The target is the bacterial ribosomal silencing factor RsfS: MEGAILARRIVDLLADRQAEDILLLDIGKVTLFADYFVIASAETTRQMRALCDALDSELAKDGITPYGREGEPDSGWILLDLGDVIVHIFAPDERNFYDLEGLYRAATPVVRIQ

The starting binder is a nanobody, numbered sequentially along its chain: QVQLQESGGGLVQPGGSLRLSCAASGRIFSLYAMGWFRQAPGKGREFVASINPAGDRIDYTDSVKGRFTISRDNAKNTMYLQMNNLKPEDTATYYCARGRNGRRRFREENIDHWGQGTQVTVSS

Co-folded model of the target and the binder:
């Protein structure tokens, strides 16, 4: 599946599952390891876990096996490595602290859903 | 699976220099805090230095400040420790370490991957 198509589907899934402040960044000209970040917020550890489960189910339907999953729900930052697309689910405080959006401000925002 | 491989250790005289390297496998090196710990014979493992993902926030233990410099090259998935003016007290096995996602402090309990270590020996 094309990275852009995969990234957009993940944005739609996260929006349908009411993740907050969803941002799709085109990072392909900024980094060598991926083409897109999808960044979203989850208010609670339980919601974060539920979003990860939903992503796993959707990816399984498409036959997509992640390269890996990093982080723990209680740390406030889950990273799902899909190759061309990296998904970041943050607790709001951790999102502000790590500020990936600021670190990658040279990247192109493609979609933002508040 | 992340693997961390140290190199550059060896035997050096007091006052000498060594440069340690840590090559990381995996795709997302640039997203992690990295650092060095060391363990002398008969002692616990102690923090030496850490560097954040961007490379602009760096910490050192007091005994190495001014003598050691940590750096990283995210394009090469590699972290370095330049060690100058080495002292016998610096003799230890040096370990590369990767900080766990979402853990702001670079402490041993917050490390999710360790290298196998490289020996640094400072003696005349």

All structures and binding effects here are computational estimates that only experiments could confirm.

What comes of swapping the binder's isoleucine 28 to leucine in CDR1 and asparagine 101 to glycine in CDR3? The candidate is predicted to bind worse. Neither it nor the start has a reliably modelled placement on RsfS, so contacts cannot say why.

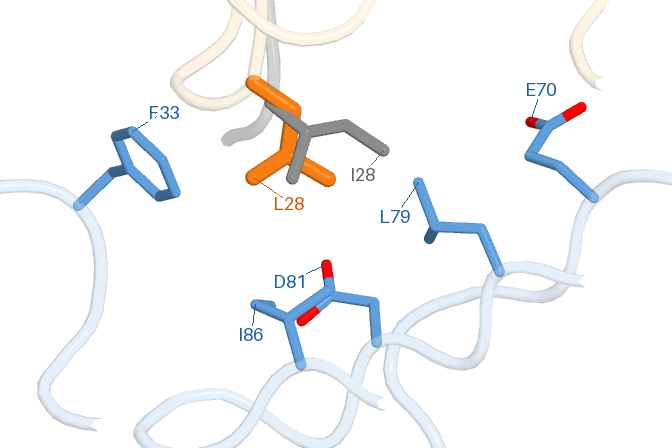
Isoleucine 28 to leucine near target Phe33, Leu79 and Ile86, with the old side chain gray, the new orange and target residues blue. Dashes in these pictures mark polar contacts in a single prediction; the text follows the consensus of the predictions, so the two can differ.

How about arginine 98 to aspartate with aspartate 112 to asparagine, both in CDR3? Predicted affinity decreases. The loop becomes more negative, but the docking is too uncertain to blame charge.

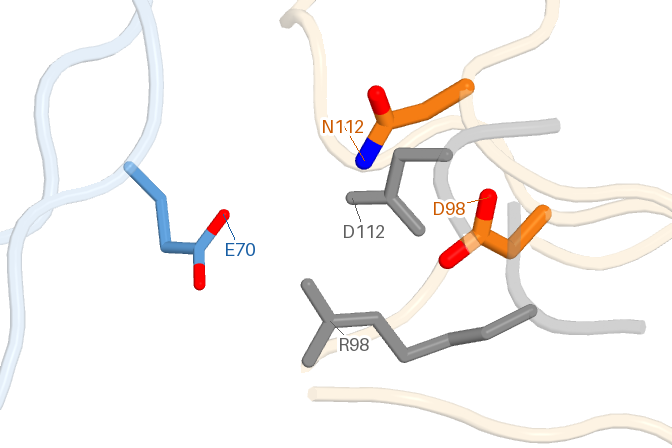
Arginine 98 to aspartate and aspartate 112 to asparagine, with target Glu70.

What if CDR1's tyrosine 32 goes to serine, alongside asparagine 101 to glycine? The candidate is predicted to bind worse. Both side chains shrink, with no dependable contacts to interpret.

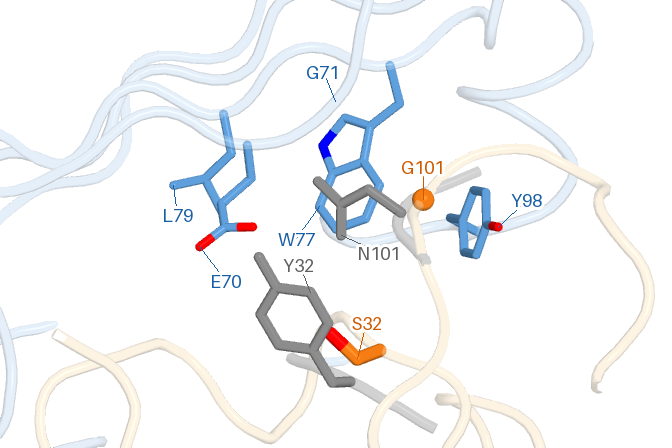
Tyrosine 32 to serine and asparagine 101 to glycine, near target Glu70 and Trp77.

What does glycine 102 to alanine do alone in CDR3? Predicted affinity decreases. The added methyl group leaves the binder's placement unresolved.

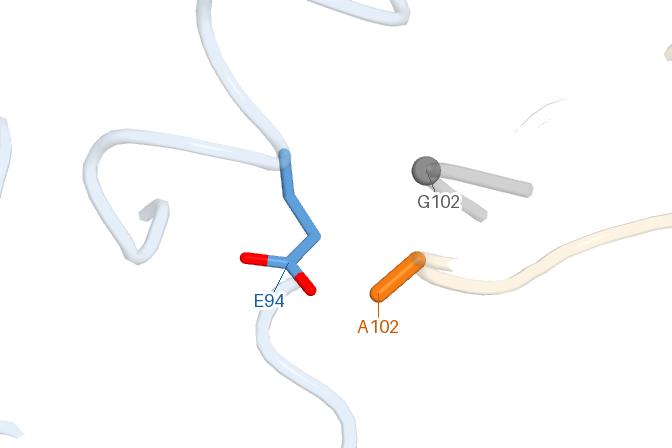
Glycine 102 to alanine near target Glu94, with the old binder overlaid on the new placement.

And leucine 31 to tyrosine in CDR1, with glycine 102 to phenylalanine? Predicted binding is worse. Two new aromatic rings yield no trustworthy complex.

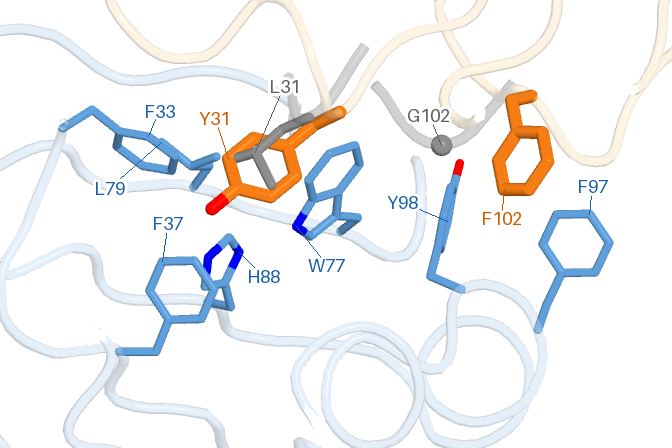
Leucine 31 to tyrosine and glycine 102 to phenylalanine, with target Phe37, Trp77 and Tyr98.

How does alanine 54 to serine fare in CDR2? Predicted affinity is about unchanged, and the hydroxyl has no identifiable partner. The start remains the parent sequence.

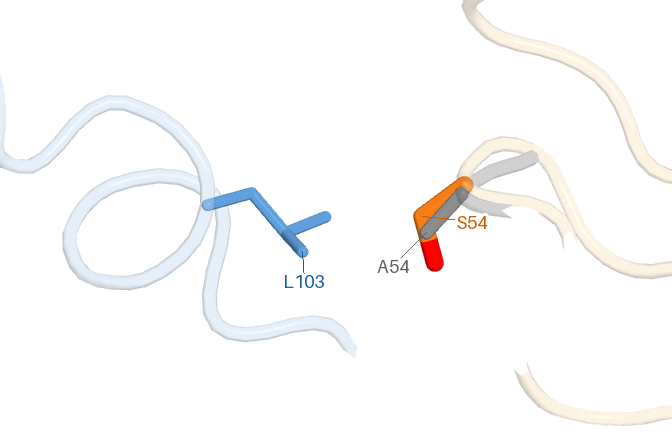
Alanine 54 to serine, with target Leu103.

What about leucine 31 to valine, with aspartate 56 to serine in CDR2? The candidate is predicted to bind far better and becomes the parent sequence. A defined interface appears, with Val31 nestled against target Phe37, Trp77 and Leu100, and Ser56 grazing target Asp99. Compact valine may fit that hydrophobic patch, and serine may relieve repulsion between two aspartates, but their contributions cannot be separated.

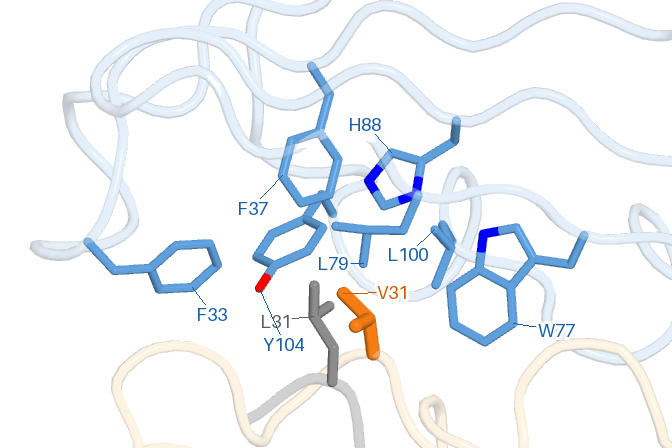
Leucine 31 to valine, among target Phe37, Trp77 and Leu100.

What follows from arginine 27 to tyrosine in CDR1 and glycine 102 to serine? Predicted affinity decreases sharply, and the docking becomes uncertain again. In the parent sequence, Arg27 forms a salt bridge with target Asp81 and both lies against target Phe33 and hydrogen-bonds to its backbone. The binder's Gly102 backbone bonds to target Tyr98. Tyrosine cannot supply the salt bridge, though either swap could be responsible.

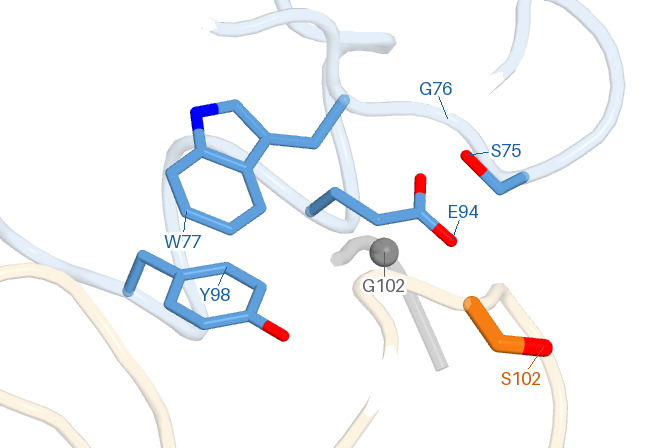
Glycine 102 to serine, near target Ser75, Trp77 and Tyr98.

How do tyrosine 32 to histidine and glycine 102 to methionine fare? The candidate is predicted to bind far worse, with no reliable placement. Tyr32 ordinarily hydrogen-bonds to target Glu70 and rests on target Trp77. Histidine may be too short to do both, or methionine may crowd CDR3.

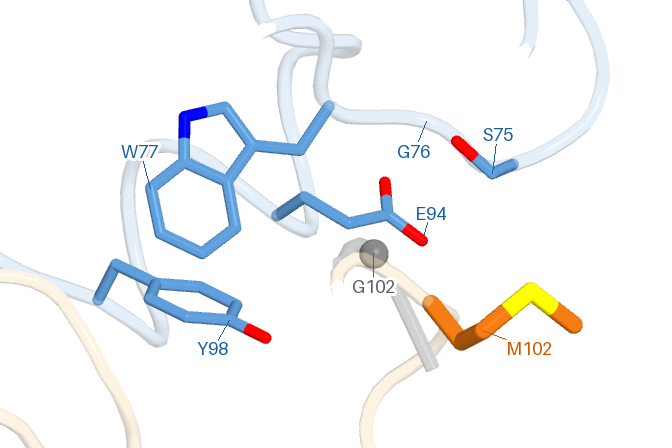
Glycine 102 to methionine, near target Trp77, Glu94 and Tyr98.

What happens with arginine 98 to tryptophan and arginine 103 to glutamine in CDR3? The modelled interface deteriorates. Arg98's salt bridge to target Glu70 is gone, and tryptophan finds no lasting partner. Position 103 trades contact with target Ser75 for a backbone hydrogen bond to target Tyr98, while binder Arg104 leaves target Glu94. Removing two positive charges plausibly suits this acidic surface poorly.

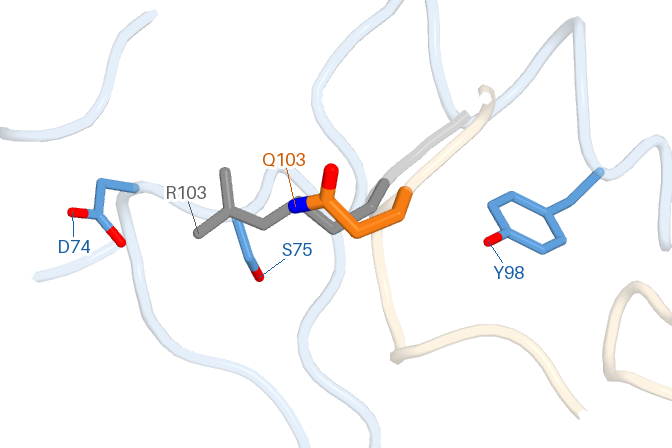
Arginine 103 to glutamine, with target Asp74, Ser75 and Tyr98.

And arginine 27 to glutamine with asparagine 101 to lysine? Predicted affinity decreases steeply, and the complex loses definition. Neutral glutamine cannot replace the salt bridge to target Asp81. Long lysine may also misfit where Asn101 sits against target Glu70, Gly71 and Trp77, its backbone bonding to target Ser75.

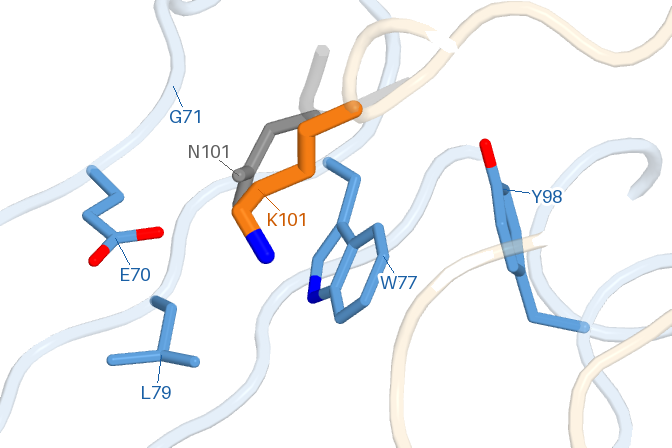
Asparagine 101 to lysine, near target Glu70, Gly71 and Trp77.

What does isoleucine 28 to leucine do by itself? The modelled interface improves, and the swap is kept. The side chain stays against target Phe33 but shifts from target Ile86 to Leu79, and binder Arg103 gains a backbone hydrogen bond to target Tyr98. Leucine branches farther from the backbone, which may fit this nonpolar patch better. Its earlier loss came with a second swap and a different parent sequence.

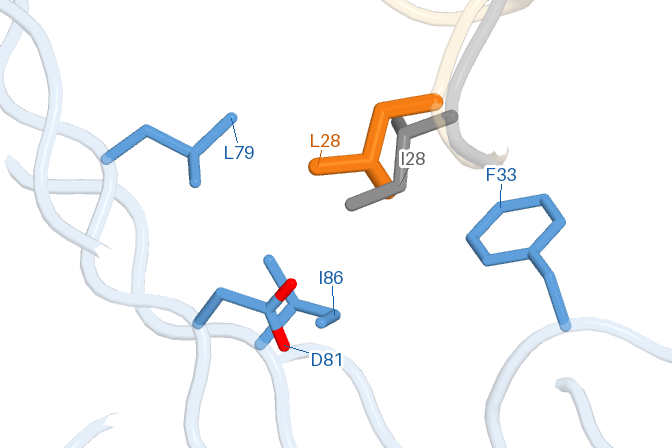
Isoleucine 28 to leucine, among target Phe33, Leu79, Asp81 and Ile86.

How about serine 30 to alanine in CDR1, with glycine 102 to alanine? The candidate is predicted to bind better, and both swaps carry forward. Position 30 gives up a hydrogen bond to target Tyr104 and only brushes the surface. Ala102 exchanges glycine's bond to target Tyr98 for a backbone-to-backbone bond with target Ser75, and settles against target Glu94 and Tyr98. Binder Leu28 and Val31 gain packing, while Asn101 loses some. Alanine 102 hurt the prediction for the start, so any benefit probably depends on an established interface, or the gain may belong to Ala30.

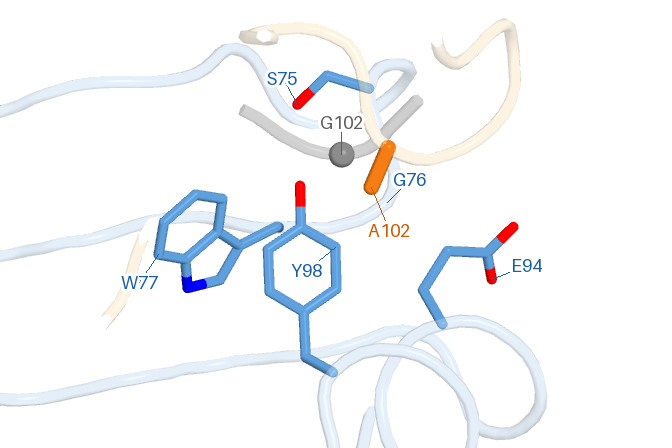
Glycine 102 to alanine, near target Ser75, Glu94 and Tyr98.

What results from alanine 54 to serine, with glycine 99 to leucine in CDR3? Predicted affinity increases, giving a new parent sequence. Ser54 keeps alanine's contacts with target Asp99 and Leu103, reaches target Gly102 and adds a hydrogen bond to Asp99. Leu99, like glycine before it, only skims the target. Binder Ala33 moves from target Tyr98 to Phe97, and Ala102 loses its Ser75 bond and Glu94 contact. Serine made no difference in the start but now has a partner, a plausible though unisolated source of the gain.

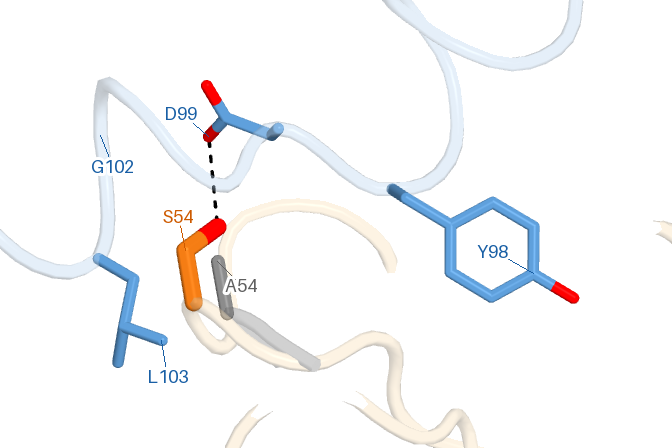
Alanine 54 to serine, with target Asp99, Gly102 and Leu103.

What if tyrosine 32 goes to phenylalanine and asparagine 101 to glycine? The modelled interface deteriorates greatly. Phe32 lies against target Glu70 and Trp77 but lacks the hydroxyl that bonded to Glu70. Gly101 only grazes target Trp77, on which asparagine rested.

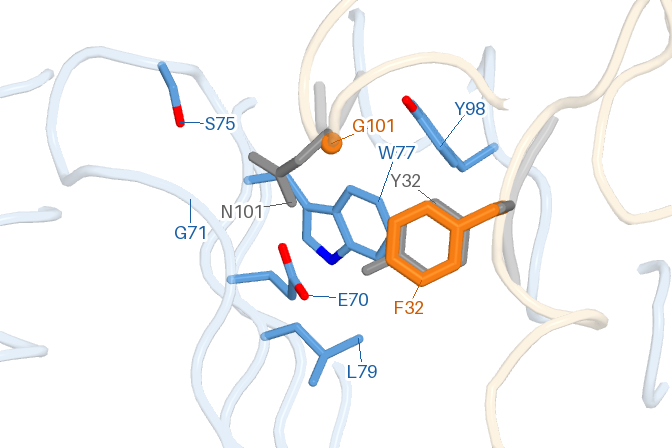
Tyrosine 32 to phenylalanine and asparagine 101 to glycine, near target Glu70 and Trp77.

And asparagine 101 to glycine alone? The candidate is predicted to bind worse, though by less than the pair. Packing on target Trp77 again dwindles to a light touch, suggesting that the side chain fills useful space. The pair's larger loss points to an additional cost from removing Tyr32's hydroxyl.

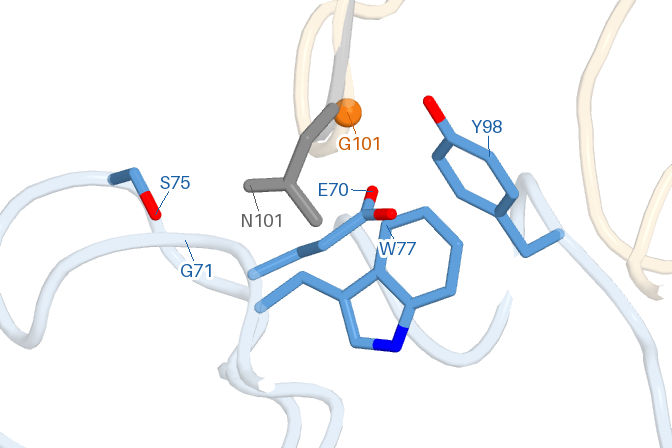
Asparagine 101 to glycine, near target Ser75, Trp77 and Tyr98.

What about asparagine 52 to threonine in CDR2, with alanine 102 to valine? Predicted affinity decreases sharply. Thr52 still touches target Phe97 but loses asparagine's hydrogen bond to its backbone. Val102 contacts target Gly76, Trp77, Glu94 and Tyr98, yet lacks the backbone bond to Tyr98 that Ala102 makes in this parent sequence. Binder Ser54 and Ser56 both lose their bonds to target Asp99. Either branched side chain may displace the loops.

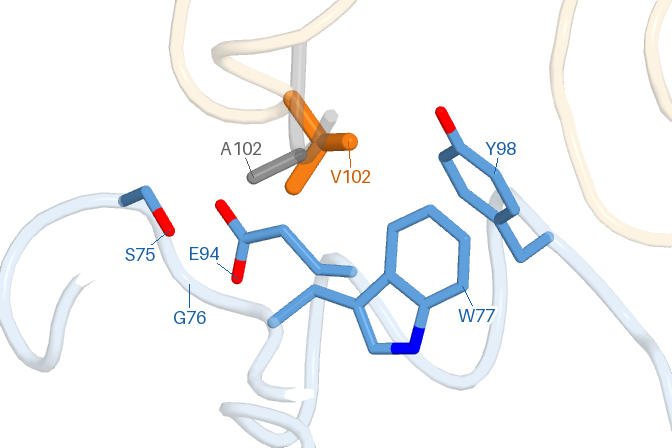
Alanine 102 to valine, near target Trp77, Glu94 and Tyr98.

The best design overall, predicted to bind far better than the start, carries Leu28, Ala30, Val31, Ser54, Ser56, Leu99 and Ala102: QVQLQESGGGLVQPGGSLRLSCAASGRLFAVYAMGWFRQAPGKGREFVASINPSGSRIDYTDSVKGRFTISRDNAKNTMYLQMNNLKPEDTATYYCARLRNARRRFREENIDHWGQGTQVTVSS

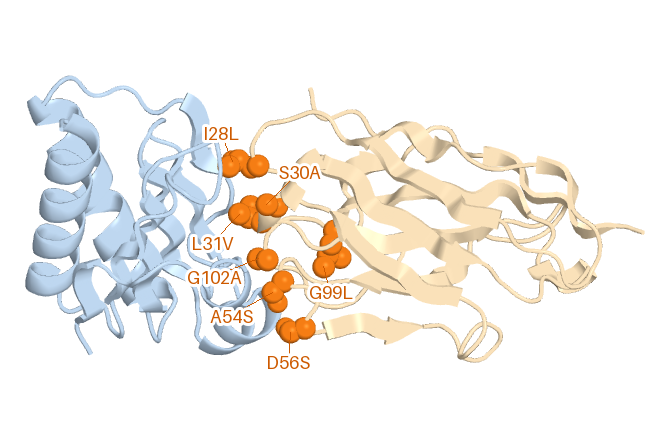
The whole final complex, with the target pale blue, the binder pale orange and side chains that differ from the start as orange spheres.

On RsfS, the predictions favor modest aliphatic side chains on the hydrophobic patch: binder Leu28 against target Phe33 and Leu79, and Val31 against target Phe37, Trp77 and Leu100. The target's acidic groups call for positive charges or hydrogen-bond donors, with binder Arg27 at Asp81, Arg104 at Glu94, Tyr32 at Glu70, and Ser54 and Ser56 at Asp99. Binder Asn52 bonds to the backbone of target Phe97, Asn101 rests on target Trp77, and a small residue at 102 leaves its backbone able to reach target Tyr98.

The predictions disfavor removing Tyr32's hydroxyl or Asn101's side chain. On the weaker evidence of paired swaps, they also argue against replacing Arg27, Asn52 or the Arg98 and Arg103 pair, placing an acid at 56, or enlarging position 102 beyond alanine.